Editing a nanobody against a ToxN/AbiQ family toxin

The target was a ToxN/AbiQ family toxin from a type III toxin-antitoxin system of Bacillota.

Target sequence: MSKFKFYDIDENYIDYLKTFDHQVPNIRYSKYNKFFCGIILQVGQHNYFAPVTSLTKKQRTNFLIYDKGRTVSSIRFSFMVPAVPEVVTVKDFSKLPQTYRDLLNAELKYCNQNVDKIYKKAEEVYKIGTNSNHPLFYTCCNFKLLEEKSIEYLSLIANRQVAATDENQSPS

Starting nanobody, numbered sequentially along the chain: QVQLVESGGGLVQVGGSLRLSCVVSGSIPDYYIMGWYRQAPGKRREMVADIFPSGNTNYAGSVKGRFTISRDNAKKTSYLQMNNVKPEDTGVYYCRLLTYNSYWGQGTQVTVSS

A model of the two together, with the target as the first chain:
């Protein structure tokens, strides 16, 4: 029934991606961390998540979210990132103040009423961000690079859990 | 070639403090995790602490509140501040640098005496 959920993405993963691409959004805010709408696009094995922000100005690369006839936020597809299941968590609204919960629920409802439009915009922006001749190309994350780095991150976290063997640590 | 050099190990009395250092030399990727592991005689090597480039830290439950890991990215150095040490902290302490590969130092002995 609902195609979209809001997600939190692991801060360490986002910091990892930012090492390679400065367009990757900051997620640390003084009041509320930035969250993502997903899964808004699938490319091969890669699932994409796009930040939801308070920007209400229409852009070719965004989708405006309305509540009660007023623009309240937007999905920013130019900053969407691929993420593996290990680094995403469905956002838990239950610990948030009620006014913020009400806003998130209204935004999510609007997103799920506009599934086809959101999918279509995500596909359009992916084409923009993978076409170096497009005038808006440089406004996008480097999607292909981030896809590669998302897979490499799996190897990093798996390797982190492995204790060194004596072969790697023996003083001989 | 990547090399890790630990220093600061030695003998320390129960309840005392010790600071370990690890200096990384060689060509390494821009993103790396630094960590400290330890191995007591007859036991497996275990994680003590690690620290992400962001400054996010993780600790073994047995050392939380007593040990503090930090890093100086400009010097490619990590530090393990060991406070209120206990006999069970005795062992060889290894520095780890984690990228897509894992690199280890030679280890430095820490001995906690009663």
């Amino acid at each position: 029934m609902s195609k979209f959920k809001f997600y939190d993405i692991d801060e360490n993963y986002i910091d990892y991606l930012k090492t390679f691409d400065h367009q990757v959004p900051n997620i640390r805010y003084s009041k509320y961390n930035k969250f993502f709408c997903g899964i808004i696009l699938q490319v091969g094995q890669h699932n994409y998540f796009a930040p939801v922000t308070s920007l209400t100005k229409k852009q070719r690369t965004n989708f405006l979210i309305y509540d009660k006839g007023r623009t309240v936020s937007s999905i920013r597809f130019s900053f969407m990132v691929p993420a593996v299941p290990e680094v995403v968590t469905v956002k838990d609204f239950s610990k948030l103040p009620q006014t913020y919960r009400d806003l998130l629920n209204a935004e999510l409802k609007y997103c799920n009423q506009n599934v086809d439009k959101i999918y279509k915009k995500a596909e359009e922006v992916y084409k923009i961000g993978t076409n170096s001749n497009h005038p808006l190309f440089y406004t996008c994350c480097n999607f292909k690079l981030l896809e590669e780095k998302s897979i490499e991150y799996l190897s990093l976290i798996a390797n982190r859990q492995v204790a060194a063997t004596d072969e790697n640590q023996s003083p001989s | 070639q990547v090399q890790l050099v630990e220093s600061g190990g030695g003998l320390v009395q129960v309840g005392g403090s010790l600071r370990l250092s690890c200096v990384v030399s060689g060509s390494i990727p821009d993103y790396y995790i630094m960590g400290w592991y330890r191995q007591a005689p007859g036991k497996r090597r275990e994680m003590v602490a690690d620290i992400f480039p962001s400054g996010n830290t993780n600790y073994a439950g047995s050392v939380k509140g007593r040990f503090t890991i930090s890093r100086d990215n400009a010097k490619k150095t990590s530090y393990l501040q060991m406070n209120n040490v206990k006999p069970e902290d005795t062992g060889v302490y290894y520095c780890r640098l984690l990228t897509y590969n894992s690199y280890w130092g030679q280890g430095t002995q820490v001995t906690v005496s009663s």

All structures and binding outcomes described here were computed, not measured.

The first variant changed the nanobody's aspartate 30 to glutamate in CDR1, aspartate 50 to asparagine in CDR2 and arginine 96 to methionine in CDR3. The starting design had no reliable predicted pose, so the old residues had no known partners. By the model, the variant was less likely to bind. Its placement was also uncertain, leaving no contacts to explain the result, and the starting design remained the parent.

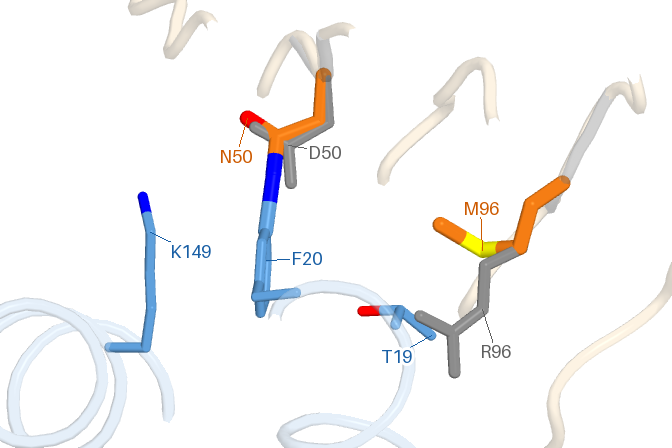
Arginine 96 to methionine and aspartate 50 to asparagine near the target's Thr19, Phe20 and Lys149, with the old binder overlaid on the new pose, old side chains gray, new ones orange and target residues blue. The close-ups each come from a single predicted structure, whose polar contacts are dashed; some don't hold up in repeat predictions, and the text doesn't count them.

The second variant changed only aspartate 30 to threonine, again at a position with no known partner. This edit was expected to enhance affinity, and the variant became the parent. The nanobody now settled on the target, with Thr30 grazing the target's Thr19. So light a contact explained little, but a small neutral side chain may have suited this helical surface better than an acid.

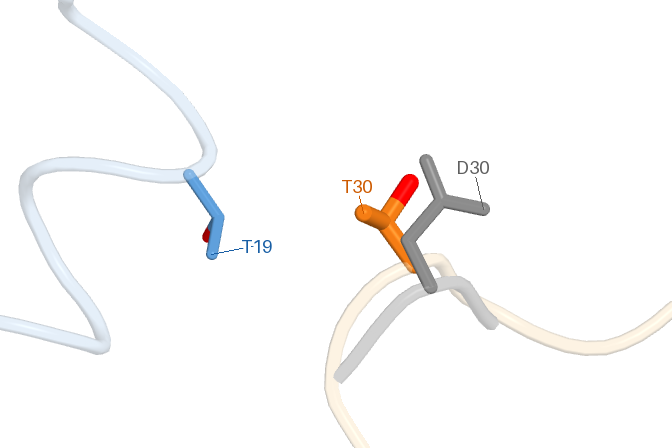
Aspartate 30 to threonine, beside the target's Thr19.

Next came tyrosine 31 to methionine in CDR1 and threonine 99 to tryptophan in CDR3. Tyr31 had packed against the target's Tyr16, Thr19 and Leu156, while Thr99 had brushed Leu156. The pair was expected to reduce affinity sharply and was dropped. The model could no longer place the nanobody reliably. Losing a flat ring from a largely nonpolar patch, or adding bulk at position 99, could each have been responsible.

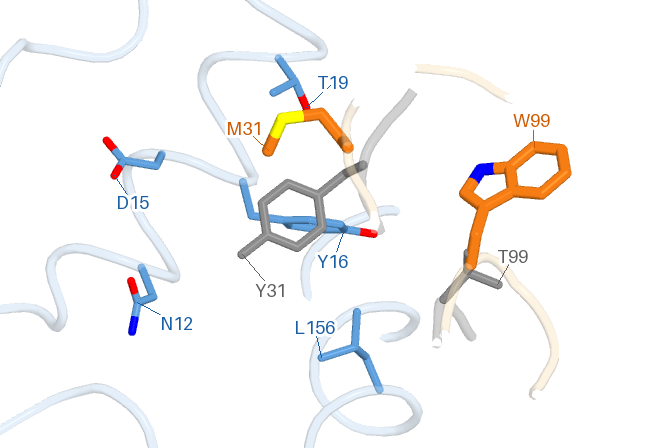
Tyrosine 31 to methionine and threonine 99 to tryptophan, overlaid on the parent's pose near the target's Tyr16, Thr19 and Leu156.

The fourth variant combined serine 54 to glycine in CDR2 with leucine 98 to valine in CDR3. Ser54 had lightly touched the target's Asn12 and Asp15, and Leu98 had rested on Leu156 and Arg160. The variant was more likely to bind, by the model, and both edits were carried forward. Gly54 kept a faint contact with Asp15, while Val98 packed on the target's Asn159 and Arg160. The shorter valine may have fitted that helix more closely, or glycine may have relaxed CDR2, but the effects were not separated.

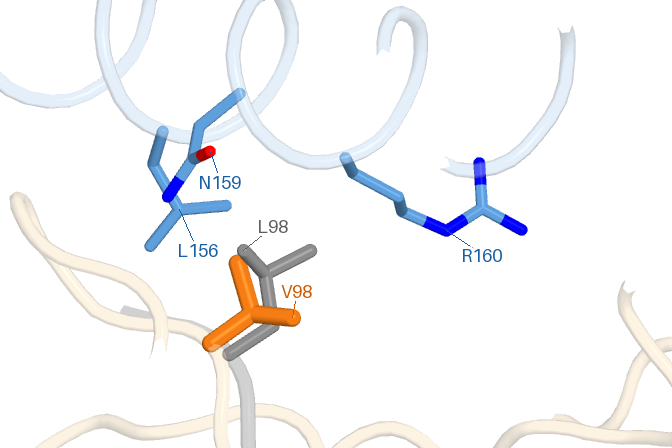
Leucine 98 to valine, with the target's Leu156, Asn159 and Arg160.

The fifth variant changed tyrosine 31 to isoleucine, threonine 99 to aspartate and serine 102 to asparagine. In this parent, Tyr31 hydrogen-bonded to the backbone of the target's Asn12 and packed on Tyr16 and Leu156. In CDR3, Thr99 grazed the target's Leu156 and Asn159, and Ser102 grazed Asn159. The model rated the variant much less likely to bind, and the parent was kept. No dependable pose remained. Isoleucine could supply neither tyrosine's ring nor its hydroxyl, though a new charge beside the target's Leu156 might also have been costly.

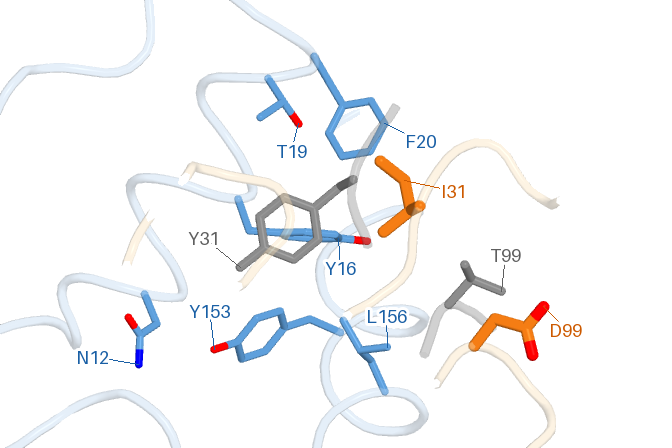
Tyrosine 31 to isoleucine and threonine 99 to aspartate, with target residues including Asn12, Tyr16 and Leu156.

Isoleucine 33 to methionine in CDR1 was then tried with phenylalanine 52 to leucine and asparagine 56 to arginine in CDR2. Ile33 had packed on the target's Leu156, Phe52 had lain against Asn12 and Arg160, and Asn56 had hydrogen-bonded to Asn12. Together the edits were expected to reduce affinity greatly, and none was kept. The pose became uncertain. Methionine and leucine preserved hydrophobic character but not shape, which may have mattered, although the arginine could have shared the blame.

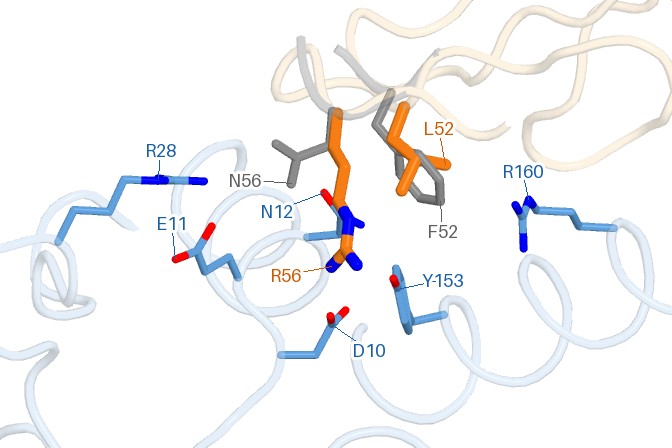
Phenylalanine 52 to leucine and asparagine 56 to arginine, overlaid on the parent's pose near the target's Glu11, Asn12, Arg28 and Arg160.

The seventh variant changed proline 53 to serine, at a CDR2 position that made no lasting contact with the target. By the model it was far less likely to bind, so the parent stood. The nanobody lost its defined placement, which direct contacts could not explain. Proline restricts the backbone and may, in this parent, have helped hold the neighboring Phe52 in position.

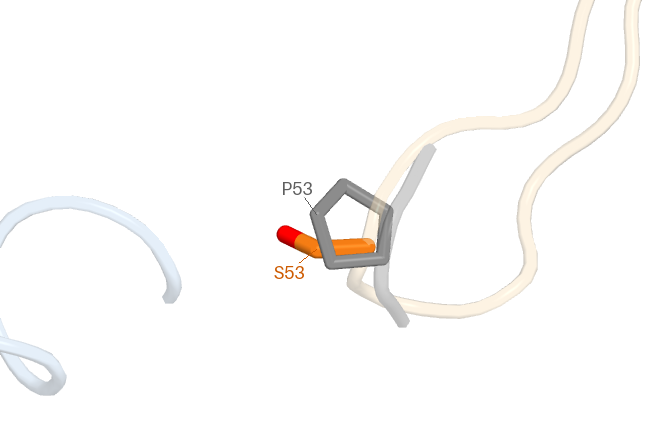
Proline 53 to serine, overlaid on the parent's pose, with no target residue close enough to draw.

The eighth variant combined proline 53 to serine with arginine 96 to glycine and threonine 99 to serine. Pro53 had no steady partner, Arg96 had hydrogen-bonded to the backbone of the target's Asn159, and Thr99 had brushed Leu156 and Asn159. This combination was expected to enhance affinity greatly, and it became the parent. Neither Ser53 nor Gly96 held a contact, but Ser99 made a backbone hydrogen bond to the target's Asn159. In CDR1, Thr30 gained packing on the target's Phe20, and Tyr31 on Thr19 and Phe20.

Smaller CDR3 side chains may have let the nanobody sit closer, and removing Arg96 may have eased repulsion from the target's Arg160. No single edit could be credited. The proline edit had been unfavorable alone, so either its effect depended on its neighbors or the other edits outweighed it.

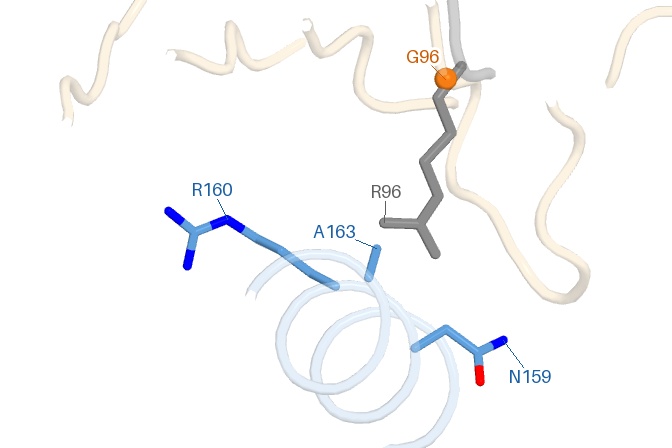
Arginine 96 to glycine, near the target's Asn159, Arg160 and Ala163.

The ninth variant changed serine 99 to glutamine, at the residue making the backbone hydrogen bond to the target's Asn159. The edit was expected to reduce affinity steeply and was discarded. The model found no convincing pose. A longer side chain probably did not fit where CDR3 approached the helix, in keeping with the earlier tryptophan variant.

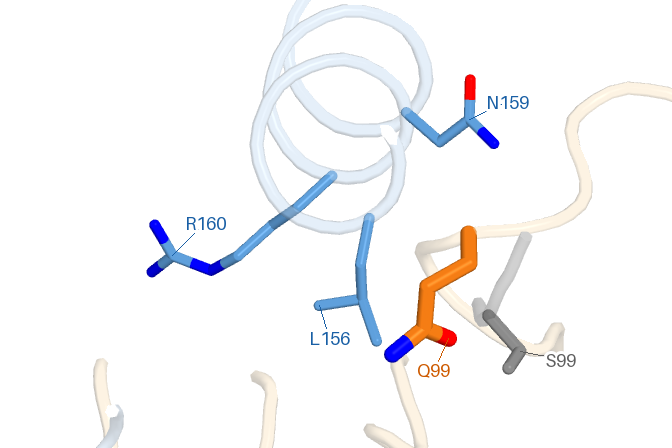
Serine 99 to glutamine, overlaid on the parent's pose beside the target's Leu156, Asn159 and Arg160.

Serine 99 to glycine followed, altering the same partner of the target's Asn159. This variant was much less likely to bind, by the model, and Ser99 stayed. Gly99 kept the backbone hydrogen bond, but the nanobody's Thr30 lost its packing on the target's Phe20. That bond alone was evidently not enough. Glycine may have left the loop too flexible, suggesting that the position needed a small side chain without doing away with one entirely.

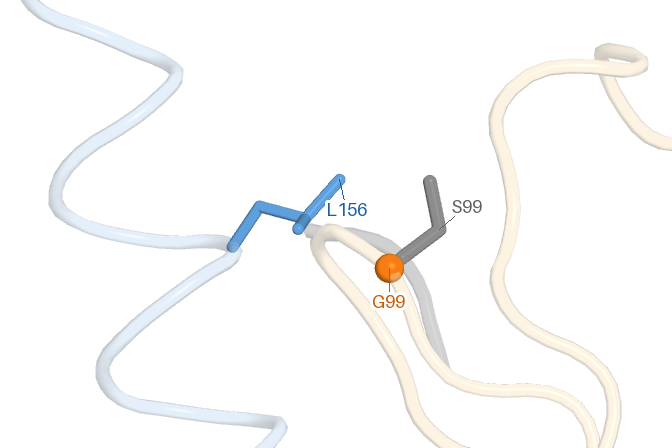
Serine 99 to glycine, near the target's Leu156.

The eleventh variant paired tyrosine 31 to histidine with serine 102 to lysine. Tyr31 now packed on the target's Tyr16, Thr19, Phe20 and Leu156, while Ser102 only skimmed Asn159. A large reduction in affinity was expected, and neither edit was kept. No reliable pose emerged. Histidine's smaller, more polar ring may have covered the patch poorly, or lysine may have been unwelcome near the target's Arg160.

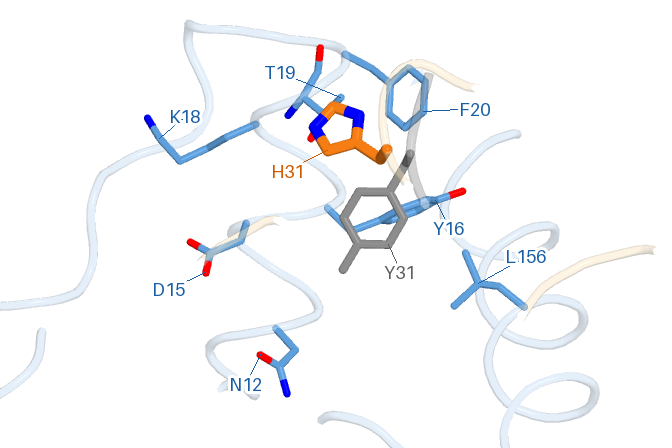
Tyrosine 31 to histidine, overlaid on the parent's pose near target residues including Tyr16, Thr19, Phe20 and Leu156.

The twelfth variant changed asparagine 56 to arginine on its own, replacing a hydrogen-bond partner of the target's Asn12. The model judged it less likely to bind, and the parent was unchanged. Arg56 formed a salt bridge with the target's Glu11 and packed on Asn12, but it also came close to the target's positively charged Arg28. Elsewhere, the nanobody's framework Arg44 lost contact with the target's Gln169. The repulsion and the lost interactions probably outweighed the salt bridge, a reminder that a new charge meets all of its neighbors.

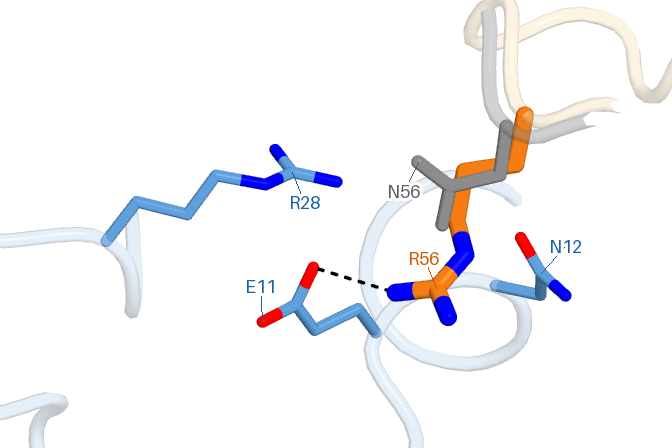
Asparagine 56 to arginine, with the target's Glu11, Asn12 and Arg28.

Tyrosine 31 to phenylalanine was then combined with valine 98 to glycine. Tyr31 had covered the target's Tyr16, Thr19, Phe20 and Leu156, and Val98 had packed on Asn159 and Arg160. By the model, binding became far less likely, and the variant was set aside. Its placement was unresolved. Phenylalanine kept the ring and glycine removed a whole packing side chain, so position 98 was a plausible cause, but a role for the tyrosine hydroxyl could not be excluded.

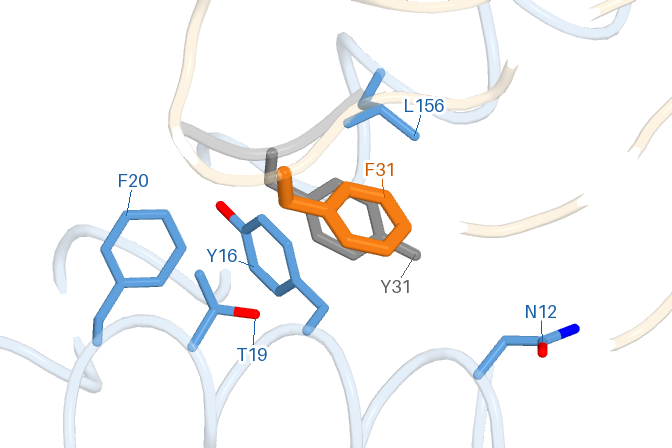
Tyrosine 31 to phenylalanine, overlaid on the parent's pose near the target's Asn12, Tyr16, Thr19, Phe20 and Leu156.

The fourteenth variant changed aspartate 50 to serine and phenylalanine 52 to leucine. Asp50 had formed a salt bridge with the target's Arg160, and Phe52 had packed on Arg160 and Asn12. The edits were expected to reduce affinity severely and were not retained. The pose could no longer be trusted. An acid can pair with arginine's charge while an aromatic ring lies along its side chain, and removing both probably left Arg160 poorly accommodated.

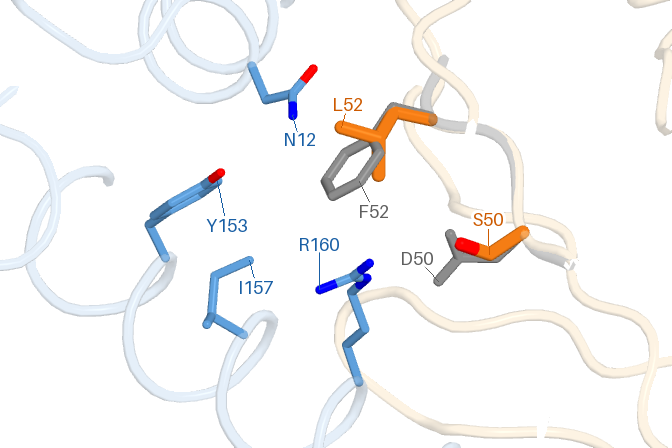
Aspartate 50 to serine and phenylalanine 52 to leucine, overlaid on the parent's pose near the target's Asn12, Tyr153, Ile157 and Arg160.

The fifteenth variant carried tyrosine 31 to arginine and valine 98 to leucine. The old residues had packed, respectively, on the target's patch around Tyr16 and Phe20 and on its Asn159 and Arg160. The variant was far less likely to bind, by the model, and the parent remained. No firm pose was found. Leucine 98 had been compatible with a pose in an earlier parent, which cast more suspicion on placing a charge against the nonpolar patch, without proving it responsible.

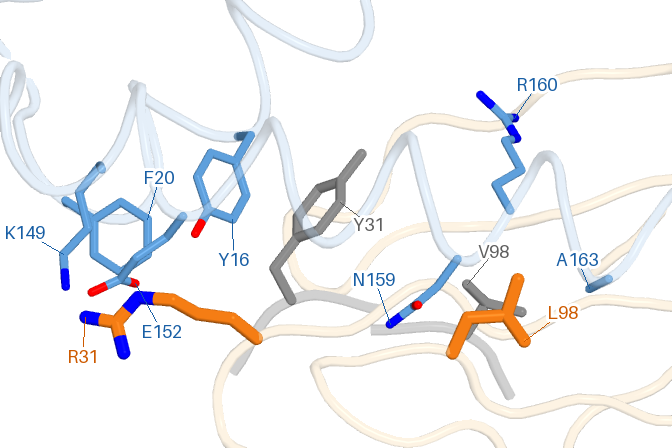
Tyrosine 31 to arginine and valine 98 to leucine, with target residues including Tyr16, Phe20, Asn159 and Arg160.

Isoleucine 33 to threonine came next, with aspartate 50 to glycine. Ile33 had packed on the target's Leu156 and Arg160, and Asp50 had paired with the charge of Arg160. Affinity was expected to fall sharply, so both edits were dropped. The model could not settle on a pose. Less hydrophobic cover for Leu156 and the loss of the salt bridge were both plausible causes.

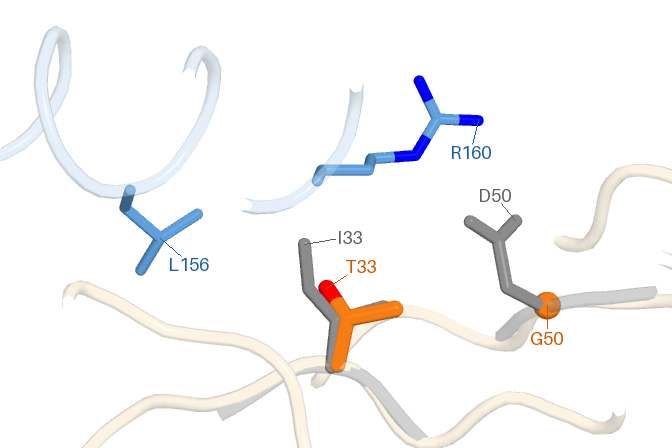
Isoleucine 33 to threonine and aspartate 50 to glycine, overlaid on the parent's pose beside the target's Leu156 and Arg160.

The seventeenth variant joined tyrosine 31 to arginine with serine 99 to leucine. Tyr31 had rested on the target's Tyr16, Thr19, Phe20 and Leu156, and Ser99 had made the backbone hydrogen bond to Asn159. The model found this variant much less likely to bind, and it was not kept. It too lacked a reliable pose, perhaps because it put both a charge on the nonpolar patch and bulk at position 99.

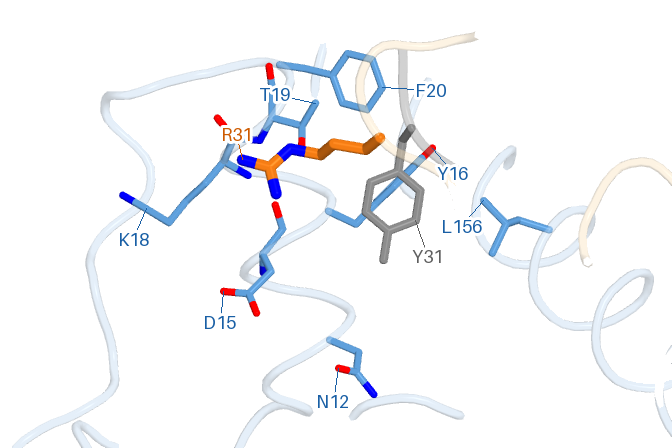
Tyrosine 31 to arginine, overlaid on the parent's pose near target residues including Asp15, Tyr16, Phe20 and Leu156.

The best design overall was the eighth variant, which had a confidently predicted interface and was, by the model, far more likely to bind than the start. It carried aspartate 30 to threonine, proline 53 to serine, serine 54 to glycine, arginine 96 to glycine, leucine 98 to valine and threonine 99 to serine.

Final sequence: QVQLVESGGGLVQVGGSLRLSCVVSGSIPTYYIMGWYRQAPGKRREMVADIFSGGNTNYAGSVKGRFTISRDNAKKTSYLQMNNVKPEDTGVYYCGLVSYNSYWGQGTQVTVSS

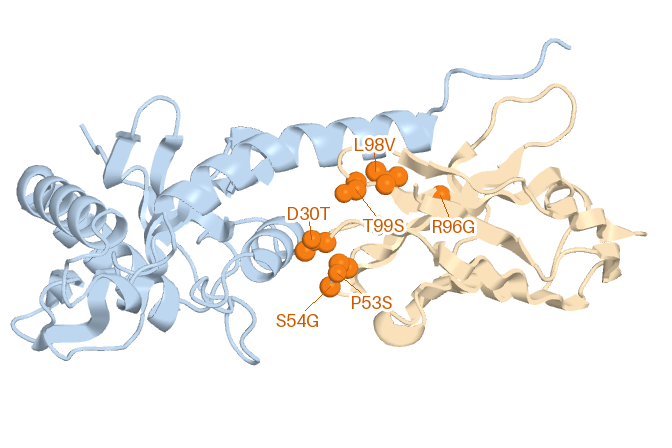
The final complex, with the target pale blue, the binder pale orange and side chains that differ from the start shown as orange spheres.

The predictions favored a nanobody spanning two helical stretches of the target. The patch of Tyr16, Thr19, Phe20 and Leu156 was best served by the nanobody's aromatic Tyr31, with neutral Thr30 beside it. The target's Arg160 was met by the acidic Asp50, the aromatic Phe52 and the branched hydrophobic Ile33 and Val98. Every variant that altered position 31, 33, 50 or 52 fared worse, though always alongside other edits. The target's Asn159 took backbone hydrogen bonds from Ser99 and Tyr100, and Asn12 was better matched by neutral Asn56 than by arginine.

Untested nanobody residues completed the modelled interface. Tyr100 also hydrogen-bonded to the target's Tyr16 and Glu152. In the framework, Tyr37 and Trp104 packed on the target's Ala163, Met47 on Ala164 and Arg44 on Gln169, while Arg45 formed a salt bridge with Asp166.

Overall, the predictions favored keeping these aromatic and charge-matched contacts together with compact side chains at CDR3 positions 96, 98 and 99. They argued against a long side chain or glycine at 99, a positive charge near the target's Arg28, and stripping away the partners of its Arg160.